Antibody substitutions against a DUF3618 domain-containing protein

The target is a DUF3618 domain-containing protein from a Nocardioidaceae bacterium, possibly a single domain of it: MTDSVEAELRAQLRESSRKVREVVDSAKAAHQPGGLRSALREAVQRRETAQHQLDRHLRSHRATPRMGG

The starting binder is an antibody Fv, with its heavy chain (HC) and light chain (LC) each numbered sequentially: VH: QVQLQQPGAELVKPGASVKLSCKASGYTFTNEYINWVKQRPGQGLEWIGNIFPAVGSTHYNEKFKNKATLTVDTSSSTAYMQLSSLTSDDSAVYYCANQLDVPSYWGQGTLVTVSA VL: DIVMTQAAPSVPVTPGESVSISCRSSKSLLNSNGNTYLYWFLQRPGQSPQLLIYRVSNRFSGVPDRFSGSGSGTAFTLRISRVEAEDVGVYYCLQDVQDPFTFGAGTKLELK

Backbone model:
Amino acid sequence: MTDSVEAELRAQLRESSRKVREVVDSAKAAHQPGGLRSALREAVQRRETAQHQLDRHLRSHRATPRMGG
Amino acid sequence: QVQLQQPGAELVKPGASVKLSCKASGYTFTNEYINWVKQRPGQGLEWIGNIFPAVGSTHYNEKFKNKATLTVDTSSSTAYMQLSSLTSDDSAVYYCANQLDVPSYWGQGTLVTVSA
Amino acid sequence: DIVMTQAAPSVPVTPGESVSISCRSSKSLLNSNGNTYLYWFLQRPGQSPQLLIYRVSNRFSGVPDRFSGSGSGTAFTLRISRVEAEDVGVYYCLQDVQDPFTFGAGTKLELK
């Protein structure tokens, strides 16, 4: 179920999700959300990339048993 | 295509509460703020506040913090705004709009009418 | 709160003319990141607002190039060249550089 590639992809998803929360929390604390828009866009994009990579890996394991991704 | 669906109208009595919905589709709901905006008949636009669904973090215009409560249901991609202790001053169209960088797409608005 | 002022409540226009709509803010909309957070919206009769211009001068997707924005600091202008009948409605400026986000009172573009 969990291979080393899957484990790494899940770790990347967790870290990118943590970054999104950090940026959102900083925007609230600063009362200046405009100043953090670029940081938020980047963090969201990194999380989406990590999610896509994990989904692609999981689909290839379900559709065809293979080593690696 | 991004869509924000809102019910067209709500008729409510003074002193009651109403919960307005904004159902999102065509983008990743959890990754963008949902803003709420009030427009009284024939008047301009007032920002009420926003919520970031992935975290549940809210920002409110101080004018509305004792009037409006923003929540989300991420499983249904729906944002909610509850308006409490309604008066005739709350009669307005209420819009939702998504925003990651820019407030790009708006719902069609819900007309709330507060009438005895 | 940042006050956004649109001094003209309405602007009459003949189709084919060019017009400008002004917006002033009570504080600079420039953030320390170098961006200026000023937006323009159009609300056509019976419709929700639609985004035209973001960060002073960038046209949103699908917005015709006859719409342009300019300005800096506290003074901003939306220019509409060769106005068309479909451009009638109310134009609002918005700042979201700080809470609360605030709109101008609107400038109605009307056919003469």

All structures and outcomes here are computed rather than measured, and real binding may differ.

The first variant changes LC Tyr37 to Leu in CDR-L1. The tyrosine hydrogen-bonds to the backbone of target Gly34 and rests against Gly34 and Arg37. The Leu37 form is predicted to grip the target more tightly, and it is kept. Leucine touches only Gly34, while LC Asn31 takes over hydrogen bonding to that backbone. The smaller side chain may let the loop settle closer.

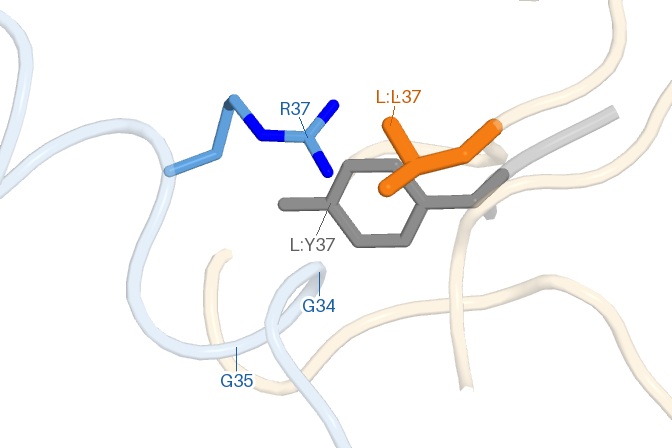
LC Tyr37 to Leu beside target Gly34, Gly35 and Arg37, with the old side chain gray, the new one orange and the target blue. Throughout, dashed lines are the polar contacts of just the one model drawn; only those that persist from model to model count as bonds in the text.

Next come HC Thr28 to Arg, HC Asn31 to Gly, HC Asp101 to Glu and LC Val97 to Glu. Thr28 touches target Glu48, Asn31 contacts Val44 and hydrogen-bonds to Glu48, Asp101 bonds to Arg37 and forms a salt bridge with Arg41, and Val97 pairs backbones with Gly34. If these are applied, binding is expected to fall sharply, so they are dropped. No reliable pose emerges, and the cause cannot be assigned to one substitution.

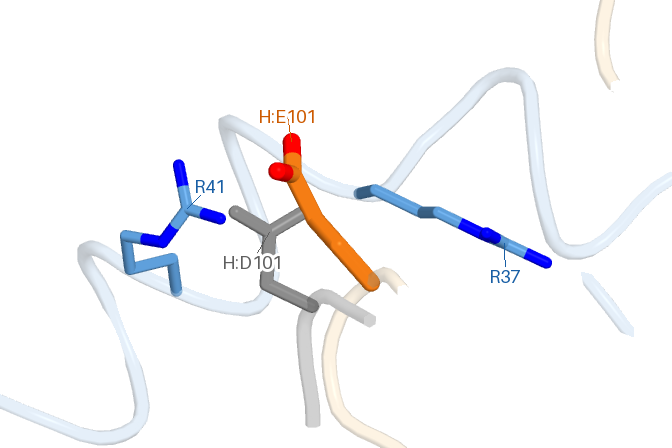
HC Asp101 to Glu, with target Arg37 and Arg41.

Another variant combines HC Thr28 to Val, HC Phe52 to Gly, HC Leu100 to Ile and LC Leu37 to Val. The old residues touch, respectively, target Glu48; Val20, Val24 and Leu40; Leu40 and Val44; and Gly34. Compared with the best design so far, it gives much looser predicted binding and is discarded. The model cannot place it with confidence. Stripping the Phe52 ring from a hydrophobic patch is a plausible cause, though not an isolated one.

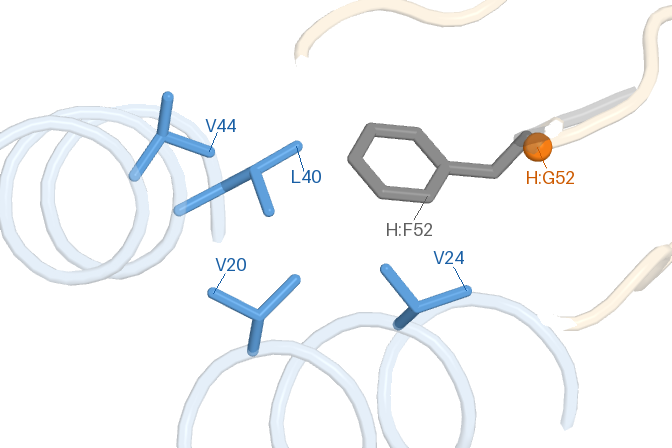
HC Phe52 to Gly, laid onto the earlier design's pose, with target Val20, Val24, Leu40 and Val44.

HC Val55 to Phe is tried with HC Ser104 to Ala, LC Asn31 to Asp and LC Gln98 to Thr. Val55, in CDR-H2, meets target Arg21 and Val24, and Ser104 has no stable contact. Asn31 bonds to Gly34 and touches Gly35, while Gln98 lies against Gln32. The prediction flags a possible affinity gain, and all four carry forward. Phe55 additionally reaches Val20, Asp31 retains only the Gly35 contact, Thr98 stays on Gln32 and Ala104 remains uninvolved. Broader hydrophobic coverage of the helix may contribute.

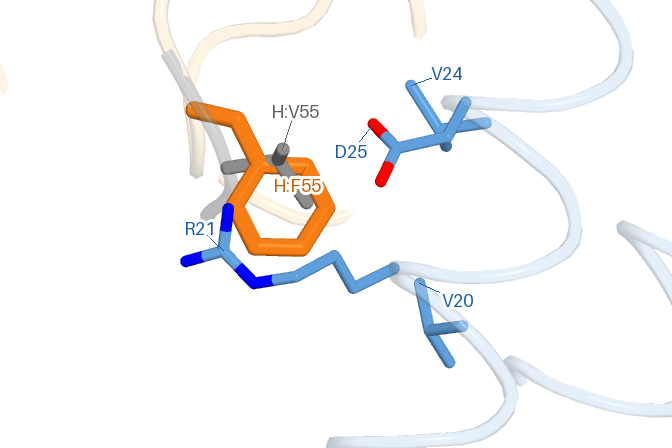
HC Val55 to Phe, with target Val20, Arg21, Val24 and Asp25.

HC Tyr33 to Arg replaces a CDR-H1 ring that sits on target Leu40. The Arg33 form is predicted to grip far less tightly and is set aside. It yields no dependable pose, probably because a positive charge suits this nonpolar spot poorly, especially on an arginine-rich target.

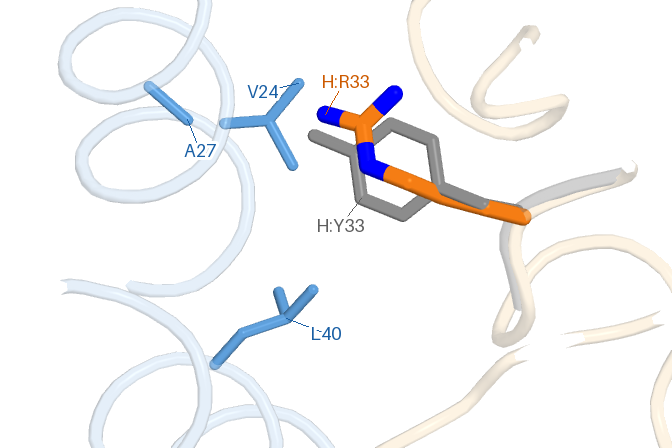
HC Tyr33 to Arg, laid onto the earlier design's pose, with target Val24, Ala27 and Leu40.

HC Ser57 to Glu is paired with LC Asp31 to Gln. Ser57 grazes target Val24, and Asp31 touches Gly35. With both applied, binding is expected to go down, and neither is kept. Glu57 contacts Val24 and forms a salt bridge with Lys28, but also approaches the like-charged Asp25. Gln31 bonds to the Gly35 backbone, while LC Asn33 loses its bond there. Repulsion from Asp25 may outweigh the new bridge, though either substitution could be responsible.

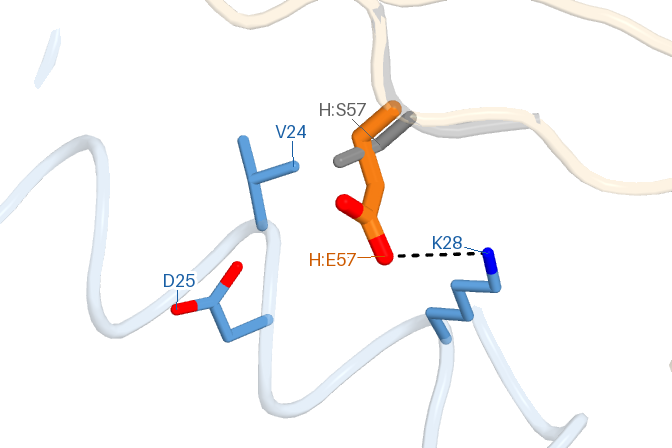
HC Ser57 to Glu, with target Val24, Asp25 and Lys28.

The next pair is HC Leu100 to Ile in CDR-H3 and LC Asp99 to Tyr in CDR-L3. Leu100 lies against target Leu40, Arg41 and Val44, and Asp99 against Pro33. Relative to the best design so far, the pair produces tighter predicted binding and is adopted. Both new residues keep the same partners, so the contacts do not explain the gain. An aromatic ring may suit proline better than a carboxylate does.

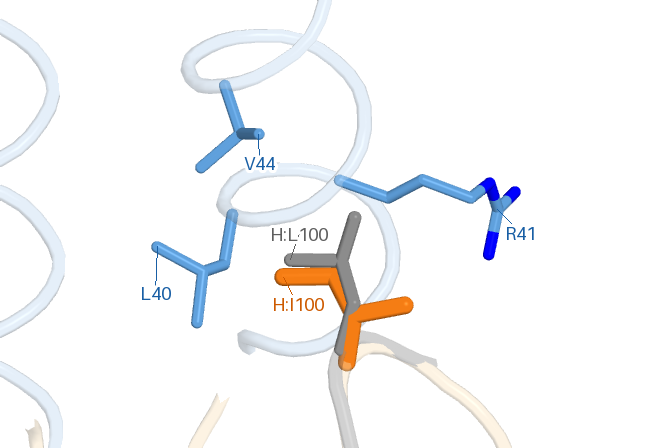
HC Leu100 to Ile, with target Leu40, Arg41 and Val44.

LC Tyr99 to Phe removes the hydroxyl from the ring on target Pro33. The model flags probably no change in affinity, and Tyr99 stays. Phenylalanine holds the same contact, suggesting that the hydroxyl is dispensable.

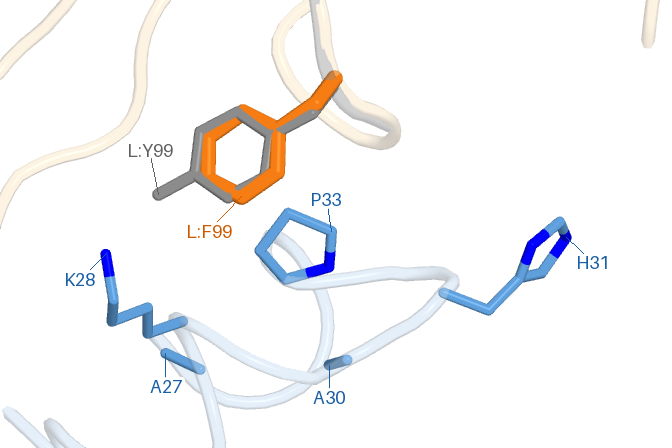
LC Tyr99 to Phe, with target Ala27, Lys28, Ala30, His31 and Pro33.

LC Ser32 to Tyr enlarges a CDR-L1 residue that only brushes target Gly35. The Tyr32 form is predicted to grip about as tightly and is not retained. It leans on target Gln32 and bonds to it through its own backbone, but contacts with this loop residue apparently add little.

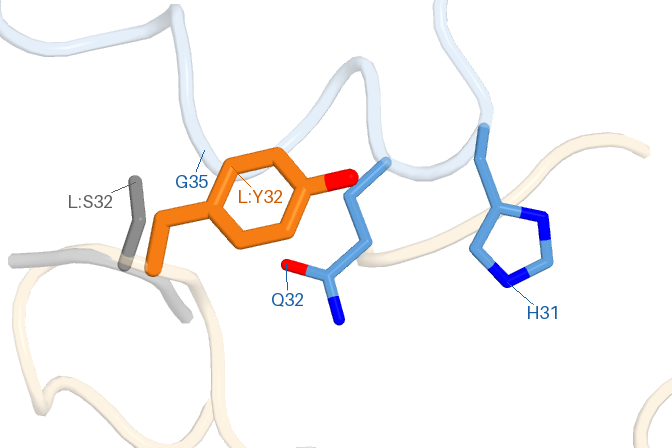
LC Ser32 to Tyr, with target His31, Gln32 and Gly35.

HC Phe52 to Tyr comes with LC Asn33 to Leu. Phe52 covers target Val20, Val24 and Leu40, and Asn33 hydrogen-bonds to the Gly35 backbone. If both are applied, binding is expected to stay flat, so the design is unchanged. Tyr52 covers the same patch, while Leu33 loses the bond and only skims Gly35 and Ser38. Either ring seems to fit, and the bond appears nonessential.

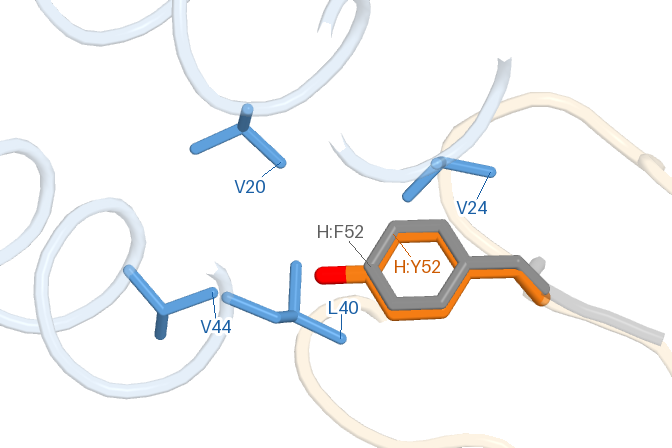
HC Phe52 to Tyr, with target Val20, Val24, Leu40 and Val44.

HC His59 to Asn is combined with LC Val97 to Ser. His59 is in marginal contact with target Lys28, and Val97 pairs backbones with Gly34. Against the best design so far, this produces tighter predicted binding, and both are kept. Their own contacts are unchanged, but HC Thr28 gains a hydrogen bond to target Glu48, LC Asp31 reaches Gly34, and LC Tyr99 reaches His31. The benefit may be indirect, through a small shift in fit.

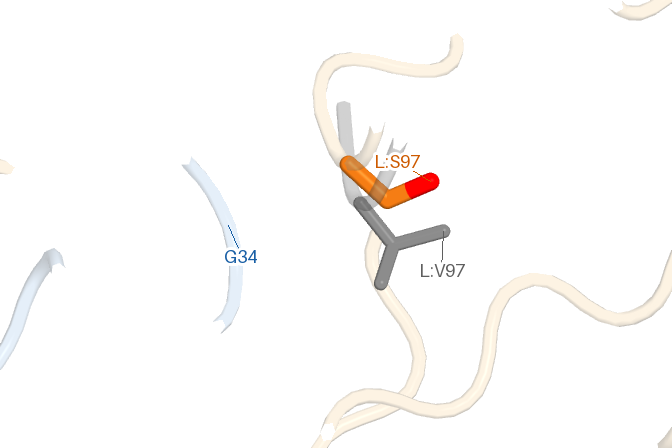
LC Val97 to Ser, with target Gly34.

HC Thr58 to Gln is tried alongside LC Tyr99 to Trp. The Thr58 backbone bonds to target Lys28, while Tyr99 pairs backbones with His31 and rests on His31 and Pro33. The prediction flags a likely neutral effect on affinity, and neither is adopted. Gln58 preserves the backbone bond. Trp99 stays on Pro33 and trades His31 for a bond to the Ala27 backbone, while LC Phe101 loses contact with Pro33. Gains and losses may cancel.

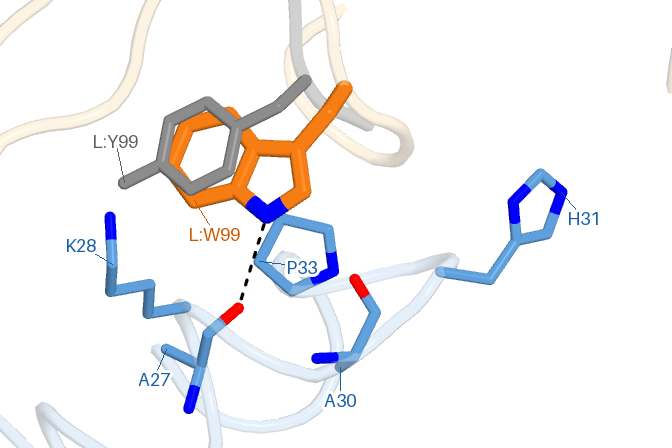
LC Tyr99 to Trp, with target Ala27, Lys28, Ala30, His31 and Pro33.

HC Asp101 to Gln and LC Tyr99 to Ile alter the salt bridge to target Arg41 and the ring on His31 and Pro33. This form is predicted to grip much less tightly and is dropped. Gln101 touches Arg41 without a charge to pair with it, and Ile99 keeps Pro33 and the backbone bond but no longer rests on His31. HC Thr28 also loses target Glu48, and HC Ile100 loses Leu40. The missing salt bridge is a likely cause, but the missing ring could matter too.

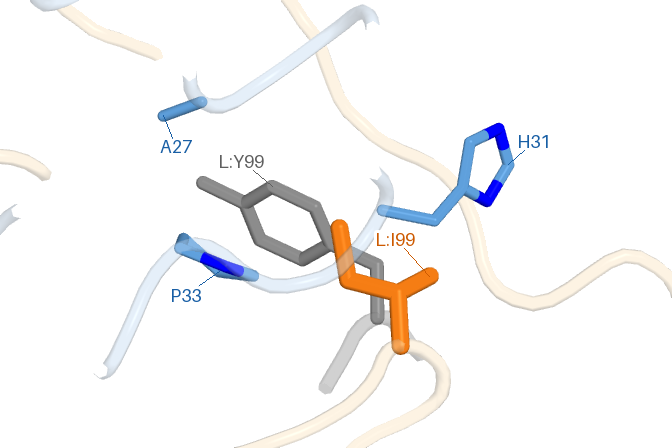
LC Tyr99 to Ile, with target Ala27, His31 and Pro33.

HC Thr28 to Lys accompanies LC Asp31 to Thr. Thr28 hydrogen-bonds to target Glu48, and Asp31 touches Gly34 and Gly35. With these applied, binding is expected to hold level, and they are not kept. Lys28 forms a salt bridge with Glu48 and Thr31 meets Gln32 and Gly35, while LC Tyr99 loses target His31. A bridge at the edge of the site may be worth little more than the bond it replaces.

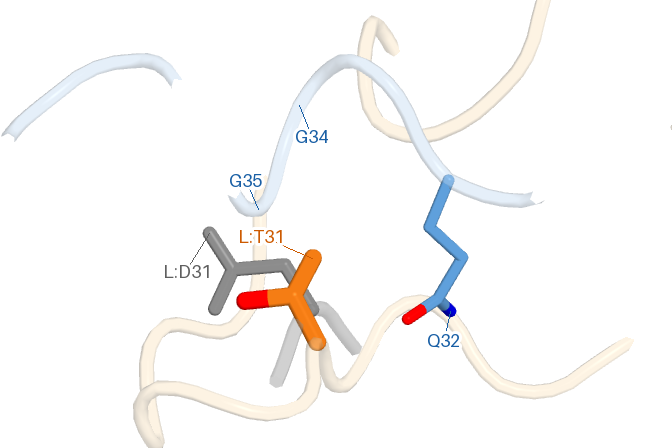
LC Asp31 to Thr, with target Gln32, Gly34 and Gly35.

LC Asp31 to Tyr puts a ring at the position touching target Gly34 and Gly35. Compared with the best design so far, it produces equivalent predicted binding, and Asp31 remains. Tyrosine leaves the glycines and just grazes Gln32, and LC Asn33 loses its bond to Gly35. These contacts seem to matter little.

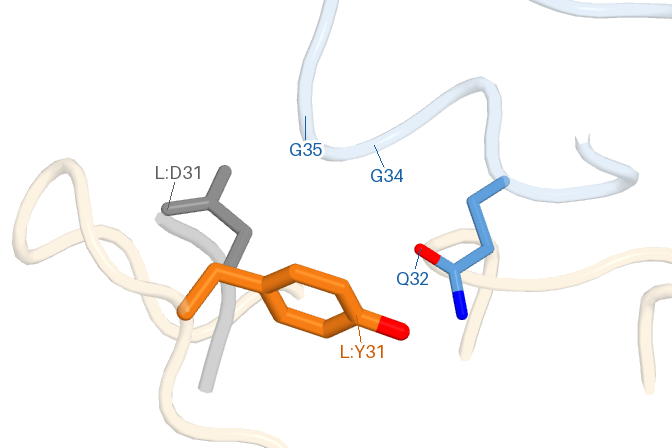
LC Asp31 to Tyr, with target Gln32, Gly34 and Gly35.

The best design overall is the variant that introduced HC Asn59 and LC Ser97. It also carries HC Phe55, Ile100 and Ala104 and LC Asp31, Leu37, Thr98 and Tyr99. Its interface is modelled with confidence, and it is predicted to bind far better than the start.

Its sequence is: VH: QVQLQQPGAELVKPGASVKLSCKASGYTFTNEYINWVKQRPGQGLEWIGNIFPAFGSTNYNEKFKNKATLTVDTSSSTAYMQLSSLTSDDSAVYYCANQIDVPAYWGQGTLVTVSA VL: DIVMTQAAPSVPVTPGESVSISCRSSKSLLDSNGNTLLYWFLQRPGQSPQLLIYRVSNRFSGVPDRFSGSGSGTAFTLRISRVEAEDVGVYYCLQDSTYPFTFGAGTKLELK

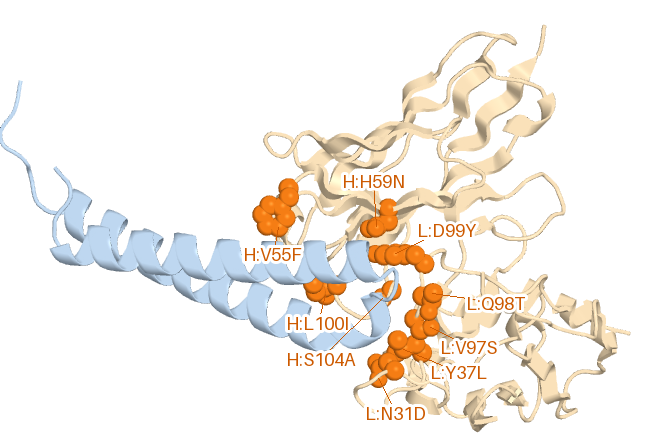
The final complex, with the target pale blue, the binder pale orange and side chains that differ from the start as orange spheres.

The predictions favor hydrophobic cover for target Val20, Val24, Leu40 and Val44, supplied by rings at HC 33, 52 and 55 and a branched aliphatic residue at HC 100. Around that patch, the best design pairs aspartates at HC 101 and LC 96 with target Arg41 and Arg37, and polar HC Thr28 and Asn31 with Glu48. Along target His31 to Gly35, the predictions favor an aromatic at LC 99, leucine over tyrosine at LC 37, and backbone hydrogen bonds from CDR-L3, while LC 31 to 33 tolerate variety. They argue against arginine at HC 33 and, less certainly because other substitutions came along, against removing the HC 52 ring, neutralizing HC 101 or placing an acid near target Asp25.